# Side-chain substitutions in a nanobody against a DUF370 protein

The nanobody covered a surface made of a short helix, the loop leading into it, parts of nearby strands and a second small loop. The target was a DUF370 domain-containing protein from a Bacillota bacterium. All structures and binding effects here were computed, and would still need testing in the laboratory.

Target sequence: MFLHLGGCVVVPLEEVVTIVQIGREASSPDTAAFLKAAEKEGLVMNIAPDQASSATVTTKGVYLSSISAATLSKRARDLAPLRGGPLGATGS

Starting nanobody: QVQLVESGGGLVQAGGSLRLSCAASGRTSSIYYMGWFRQAPGKEREFVAAIRLSSGSTYYADSVKGRFTISRDNAKNTVYLQMNSLKPEDTAVYYCAADLSIIFAGGYDELYDYWGQGTQVTVSS

Backbone model:
């Protein structure tokens, strides 16, 4: 299953660790420091150079997307229902 | 390297207005956010305002919303803080800060990369 991050970018859902809000509201200091450290290590892929709204943390890097953390989290839940089906098996 | 120089501080009566400037020089193309912090005697440095230079998106501390406006002039590599309806509580040294990371540092001063020397603002009653 793949999580779509916008700009034709997808990541394997099993690689996703967490999705955090950035940009409009500051993250916690520990979250911001982690993301900045990842950026300094060259691990950040910026899909939305003008207005990042979320950071998707994966086992292979961090993706900055203009799509909100709430929206991406909902997409991830819809892809990986309680039964783990590839197409939102909860309810189908 | 980036250098930041604040100007425009001074003494002003309560209810008055003052405009601060922060001129950036050096590798200014690397700056994503510029902001203002302030520190009153005996208090922790606190966030005032920030602006994302590419989009002009602005962020304010609750204590200054509606009274202060941050703006930018990218051609001059300068940001401004227009301070209206000033109160004695606004008395502080005001510092300009620059963040070279696309990850917004918010109000966490330890995460800003470069700092100016500060300009004193004194609001008398």
């Amino acid at each position: 299953m793949f999580l779509h991050l916008g700009g034709c970018v997808v990541v394997p859902l099993e690689e996703v660790v967490t999705i955090v809000q950035i940009g409009r509201e500051a993250s916690s200091p520990d979250t911001a420091a982690f993301l900045k450290a990842a950026e300094k290590e060259g691990l950040v892929m910026n899909i939305a150079p003008d207005q990042a709204s979320s950071a998707t943390v994966t086992t292979k890097g961090v993706y900055l997307s203009s799509i909100s953390a709430a929206t991406l989290s909902k997409r991830a839940r819809d892809l990986a229902p309680l039964r783990g089906g590839p197409l939102g098996a909860t309810g189908s | 390297q980036v250098q930041l120089v604040e100007s425009g501080g001074g003494l002003v009566q309560a209810g008055g207005s003052l405009r601060l400037s922060c001129a950036a020089s050096g590798r200014t193309s690397s700056i994503y956010y510029m902001g203002w912090f302030r520190q009153a005697p005996g208090k922790e440095r606190e966030f005032v305002a920030a602006i994302r230079l590419s989009s002009g998106s602005t962020y304010y501390a609750d204590s200054v919303k509606g009274r202060f406006t941050i703006s930018r002039d990218n051609a001059k590599n300068t940001v401004y803080l227009q301070m209206n309806s000033l109160k004695p509580e606004d008395t502080a040294v005001y510092y300009c800060a620059a963040d070279l990371s696309i990850i917004f540092a918010g109000g966490y001063d330890e995460l800003y990369d470069y700092w100016g020397q500060g300009t004193q603002v004194t609001v008398s009653s």

Residues are numbered sequentially along each chain, not by an antibody scheme. At the outset, the binder's CDR3 lay across the target's helix (P29 to E39) and reached its G23, N46 and L64, while CDR2 met the target's R24, P49 and D50. Each variant was built on the best design so far, called the template, and compared with it.

## Y108I

Y108I, in CDR3, was predicted to weaken binding greatly. The tyrosine had rested against the target's S28 and P29, where the loop enters the helix. With isoleucine, the complex could not be modelled reliably. A short, branched side chain may be a poor substitute for a flat ring against proline. The template kept Y108.

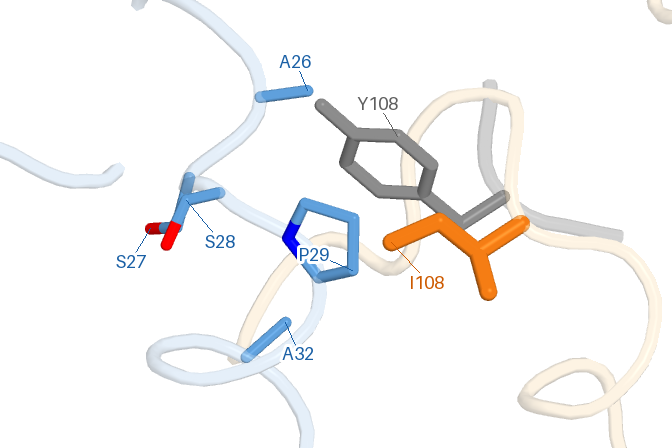
Y108I beside the target's A26 to P29 and A32, with the old side chain gray, the new one orange and target residues blue. Throughout, dashed lines are the polar contacts of just the one model drawn; only those that persist from model to model count as bonds in the text.

## G106I

By the model, G106I made the nanobody far less likely to bind. This CDR3 glycine had only grazed the target's A26, and the variant had no dependable binding orientation. Glycine takes little room and allows unusual backbone angles, either of which the loop may have needed. It was retained.

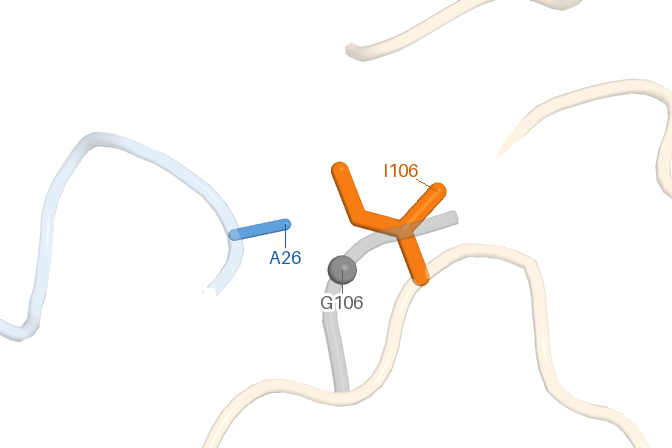
G106I near the target's A26.

## F104P

F104P, also in CDR3, was predicted to stabilize the complex. Phenylalanine had lain against the target's G23, whereas proline met both I22 and G23. The binder's I102 also gained packing against the target's E39. Proline restricts the backbone and may have held CDR3 in a shape that suited this surface. The variant became the template.

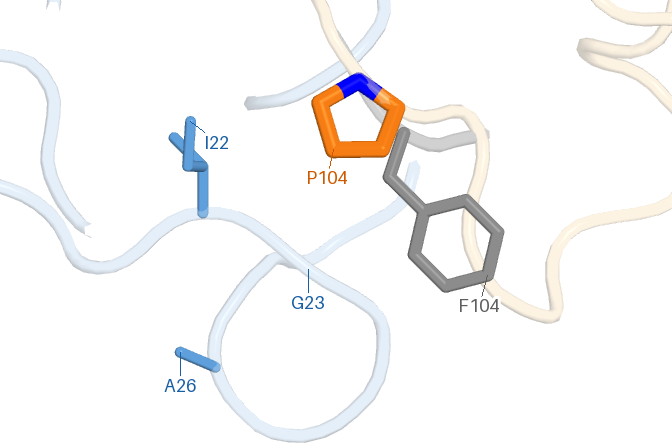
F104P with the target's I22, G23 and A26.

## S55G

Predicted binding strengthened with S55G in CDR2. The serine had made only a glancing contact with the target's D50, glycine made no lasting one, and the binder's I102 lost its packing against the target's E39. These contacts do not explain the gain, though glycine might have eased a turn in CDR2. S55G was carried forward.

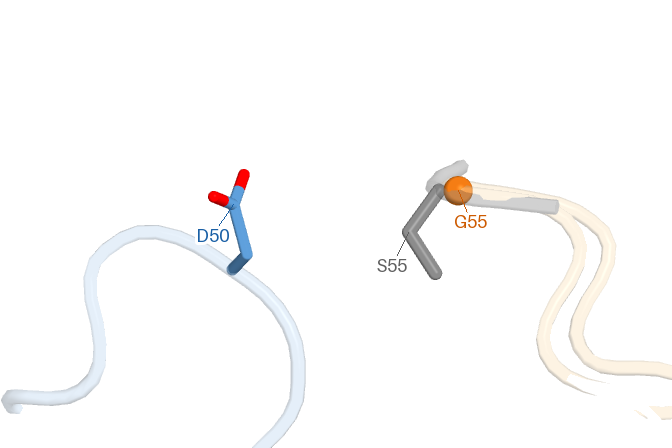
S55G near the target's D50.

## S57N

S57N left predicted binding essentially unchanged. Both residues hydrogen-bonded to the target's Q51 from CDR2, and the larger asparagine also leaned against it. Added contact brought no clear benefit, so serine stayed.

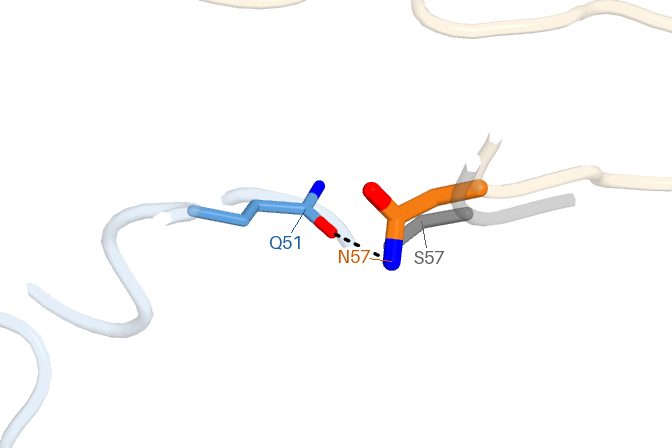
S57N beside the target's Q51.

## Y33N and D99E

Together, Y33N in CDR1 and D99E in CDR3 were predicted to destabilize the complex severely. Asparagine lost the tyrosine's faint contact with the target's Q51, while glutamate preserved the aspartate's salt bridge to the target's K36. The longer acid may have shifted CDR3 to keep that bridge, but this pair alone could not assign the cause. Neither substitution was kept.

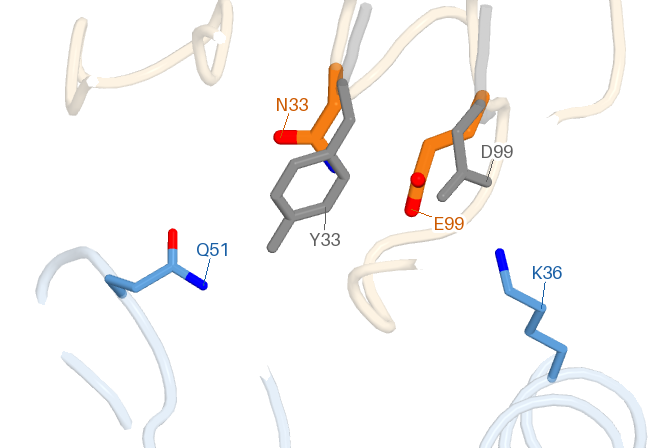
D99E and Y33N with the target's K36 and Q51.

## L111V

The L111V variant was much less likely to bind, according to the model. This CDR3 leucine had covered the target's P29, A32, A33 and K36. Valine reached only K36, adding a backbone hydrogen bond to it, while the binder's S101 and I103 lost their hydrogen bonds to that lysine. Alanines leave a helix face low and nonpolar, and valine was probably too short to cover it. Leucine remained.

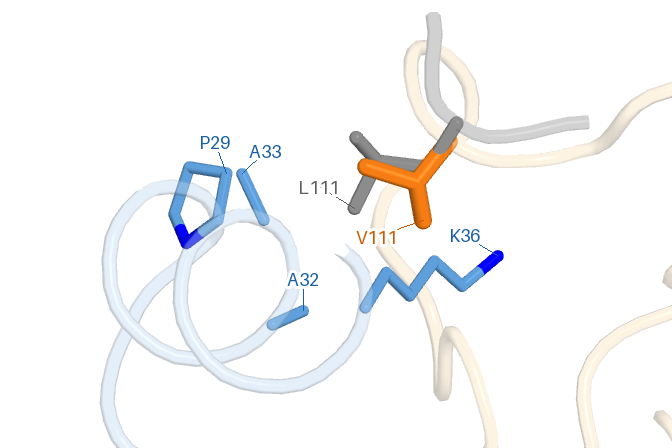
L111V against the target's P29, A32, A33 and K36.

## Y108M

Y108M sharply weakened predicted binding. Methionine still touched the target's P29 but lost the tyrosine's contact with S28. Since both a branched and a flexible nonpolar replacement had fared poorly, the site seemed to need tyrosine's ring, its hydroxyl or both. The template was unchanged.

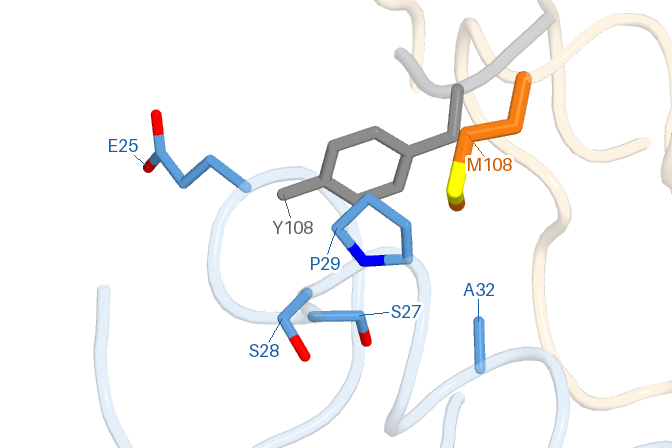
Y108M with the target's E25, S27, S28, P29 and A32.

## A105Y

A105Y was predicted to destabilize the complex greatly. The CDR3 alanine had just brushed the target's K36, and no trustworthy arrangement of the partners emerged with tyrosine. A large ring may have crowded the helix or CDR3 itself, so light contact need not mean spare room. Alanine was kept.

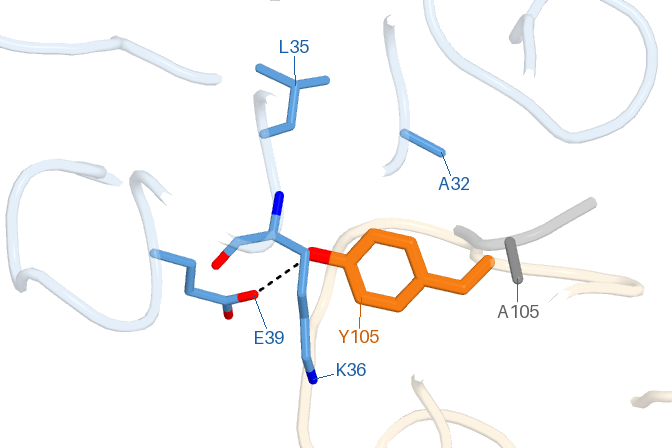
A105Y near the target's A32, L35, K36 and E39.

## R52L

With R52L in CDR2, the nanobody was about as likely to bind, by the model. Leucine packed against the target's Q51 as arginine had in this template, and the binder's S57 gained packing there too. The positive charge appeared dispensable, even with the target's D50 nearby. The template retained R52.

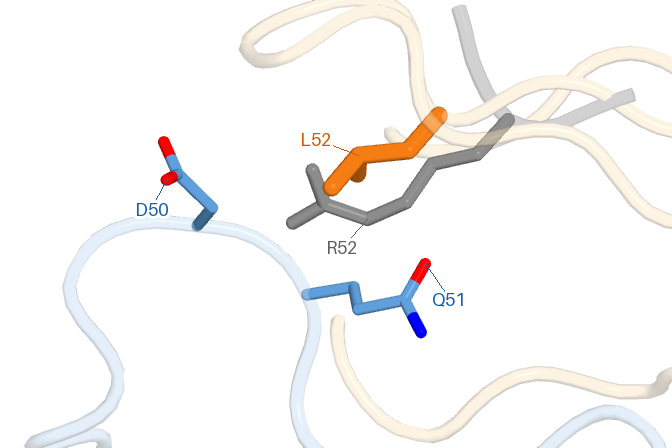
R52L beside the target's D50 and Q51.

## Y33N

On its own, Y33N was predicted to weaken binding. The slight contact with the target's Q51 disappeared, as did the hydrogen bond from the binder's Y59 to Q51. The CDR1 ring may therefore have helped position CDR2. The loss was smaller than with D99E included, suggesting that the longer acid had added a cost. Y33 stayed.

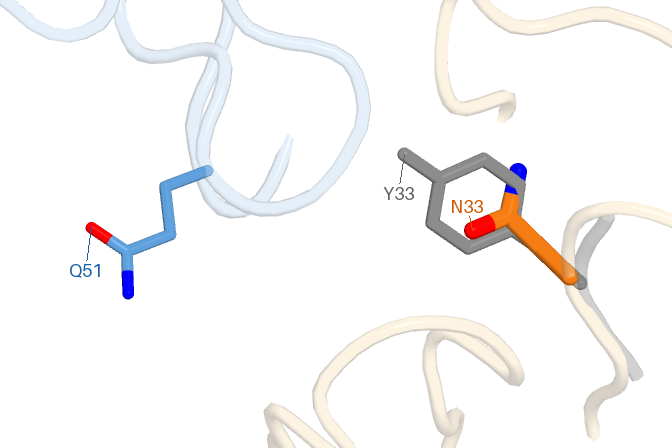
Y33N near the target's Q51.

## Y59L

Y59L made little difference to the predicted stability of the complex. The CDR2 tyrosine had hydrogen-bonded to the target's Q51, whereas leucine rested against the target's R24. Packing on arginine's hydrocarbon stem may have offset the lost bond. The substitution was not adopted.

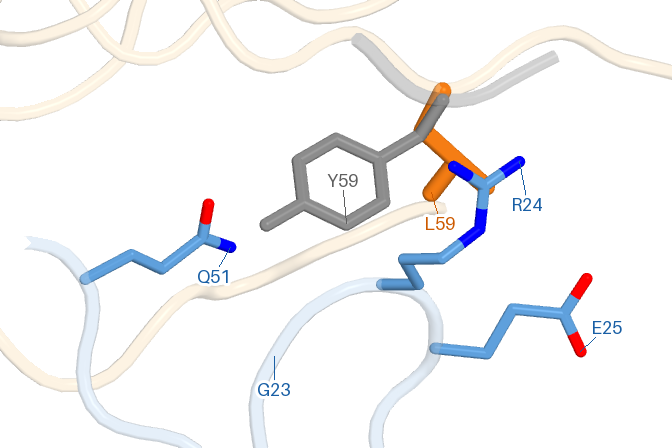
Y59L with the target's G23, R24, E25 and Q51.

## Y33F and S101G

Combining Y33F with S101G in CDR3 made binding far less likely in the model. Phenylalanine had no persistent target contact. S101 had packed against the target's K36 and hydrogen-bonded to both K36 and E39, but glycine hardly reached either. The binder's I103 gained packing and a backbone hydrogen bond with E39. Losing the serine hydroxyl is a plausible cause, although neither substitution was tested alone. Both were discarded.

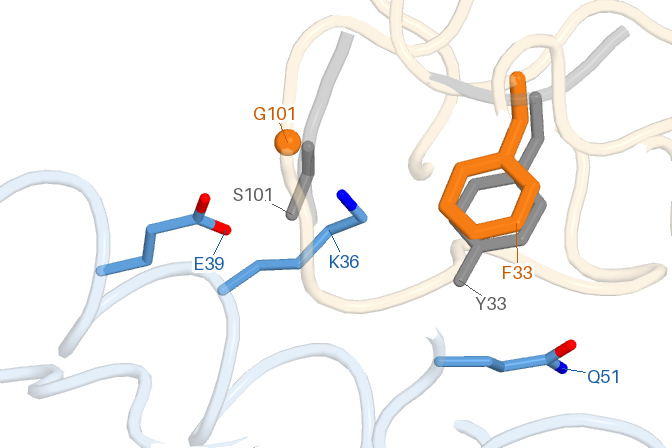
S101G and Y33F with the target's K36, E39 and Q51.

## L100E and G107S

The CDR3 pair L100E and G107S was predicted to strengthen binding. Position 100 had no steady contact with the target as either residue. Serine 107, unlike glycine, hydrogen-bonded to the target's E25 through both its backbone and its side chain.

The binder's Y108 also gained packing on E25 and a hydrogen bond to the backbone of the target's S28, while the binder's P104 shifted from the target's G23 to R24. The new bonds offer an explanation, but E100 could have contributed indirectly. Both substitutions entered the template.

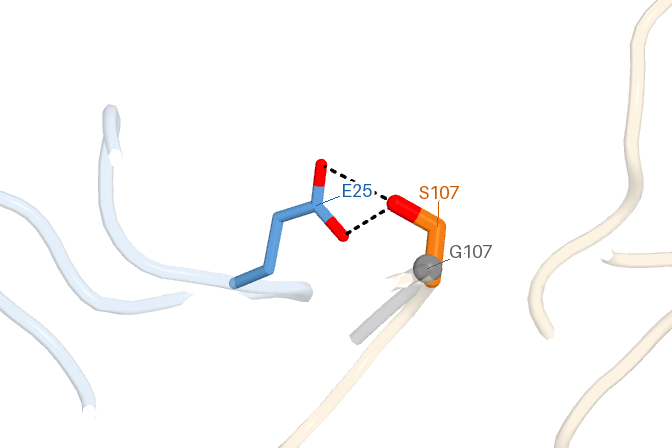
G107S beside the target's E25.

## Y59E

A large predicted loss of stability followed Y59E. Glutamate kept the packing against the target's R24 but formed no salt bridge with it, and the hydrogen bond to the target's Q51 was lost. In the binder's CDR3, P104 regained the target's G23, but S107 lost its backbone bond to E25 and Y108 its bond to the S28 backbone.

Leucine had been tolerated on the earlier template without the Q51 bond, so the trouble may have been a negative charge near the target's acidic E25. Tyrosine was retained.

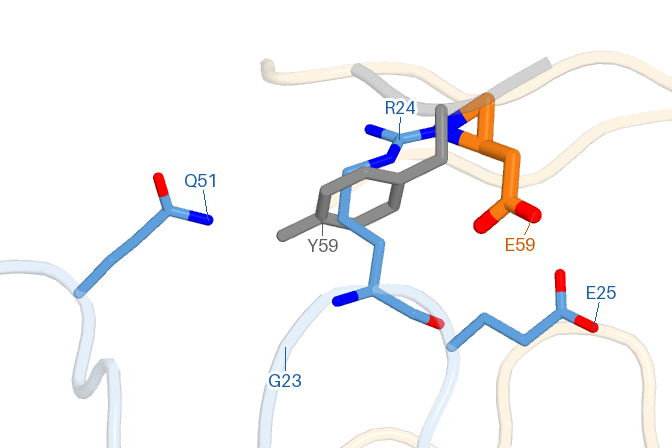
Y59E with the target's G23, R24, E25 and Q51.

## P104F and S107G

Restoring the starting residues through P104F and S107G was predicted to weaken binding substantially. Phenylalanine lost proline's packing on the target's R24 and only skimmed G23, E25 and A26. Glycine lost both kinds of hydrogen bond to E25.

The binder's Y108 no longer packed on E25, and its S101 and I103 lost their bonds to the target's K36. New bonds from the binder's Y59 to the G23 backbone and from its L111 backbone to K36 evidently did not compensate. The template kept P104 and S107.

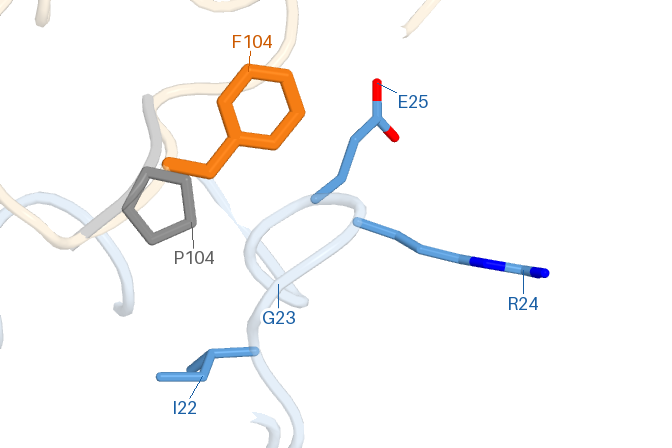
P104F with the target's I22, G23, R24 and E25.

## Y108I in the presence of S107

On this template, Y108I left the nanobody much less likely to bind, by the model. Tyrosine had packed against the target's E25, S28 and P29 and hydrogen-bonded to the backbone of A26, S27 and S28. Isoleucine kept only P29. The binder's S107 also lost its bonds to E25, and its P104 came away from the target's R24. Tyrosine, which was kept, appeared to anchor this whole stretch of CDR3.

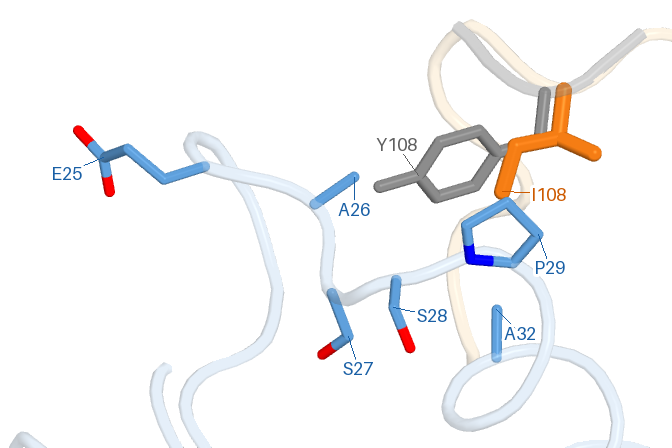
Y108I with the target's E25 to P29 and A32.

## P104F

P104F alone was predicted to destabilize the complex markedly. Phenylalanine packed against the target's R24 and E25, and new hydrogen bonds joined the binder's S54 to the target's D50 and the binder's Y108 to E25. However, in CDR2, R52 and S57 lost their contacts with the target's Q51, and Y59 left R24.

The bulkier, less constrained residue may have altered how both loops sat. This agreed with the earlier gain from proline, which stayed, and left the separate effect of S107G unresolved.

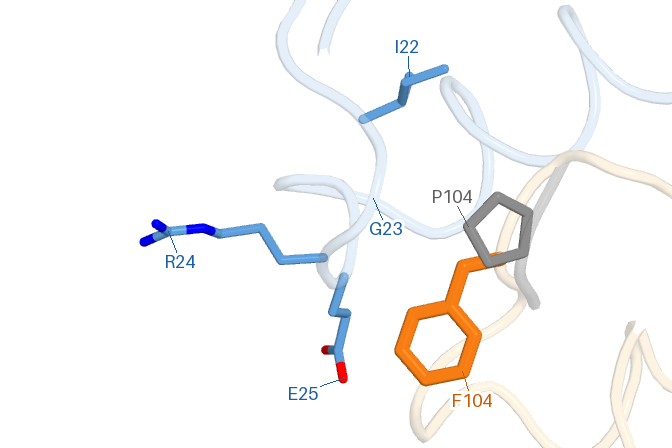
P104F beside the target's I22 to E25.

## The final design

The best design carried S55G, L100E, F104P and G107S. It was predicted to bind far more strongly than the starting nanobody, with a confidently modelled interface.

Final nanobody: QVQLVESGGGLVQAGGSLRLSCAASGRTSSIYYMGWFRQAPGKEREFVAAIRLSGGSTYYADSVKGRFTISRDNAKNTVYLQMNSLKPEDTAVYYCAADESIIPAGSYDELYDYWGQGTQVTVSS

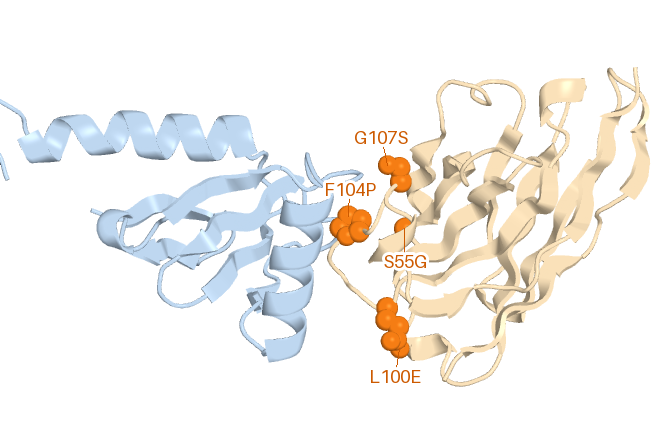
The final complex, with the target pale blue, the binder pale orange and side chains that differ from the start as orange spheres.

## What this target wants from a binder

Against the target's helix, the predictions favor nonpolar cover with enough reach: the binder's L111 over A32, A33 and K36, rather than a shorter valine. They also favor keeping the binder's D99 and S101, an acid and a hydroxyl that engage the target's K36, with S101 also bonding to E39, though both were changed only in pairs. The binder's I102 and I103 contact this helix and the strands but were never varied.

Along the target's R24 to P29 loop, the predictions favor binder residues that combine shape with hydrogen bonding: proline at 104, tyrosine at 108 and probably serine at 107, whose gain came together with E100. They disfavor bulk at 105 or 106, phenylalanine at 104, and isoleucine or methionine at 108.

Around the target's D50 and Q51, the predictions allow more freedom, tolerating leucine at binder position 52 or 59 and asparagine at 57. They favor glycine at 55 and argue against glutamate at 59 or asparagine at 33.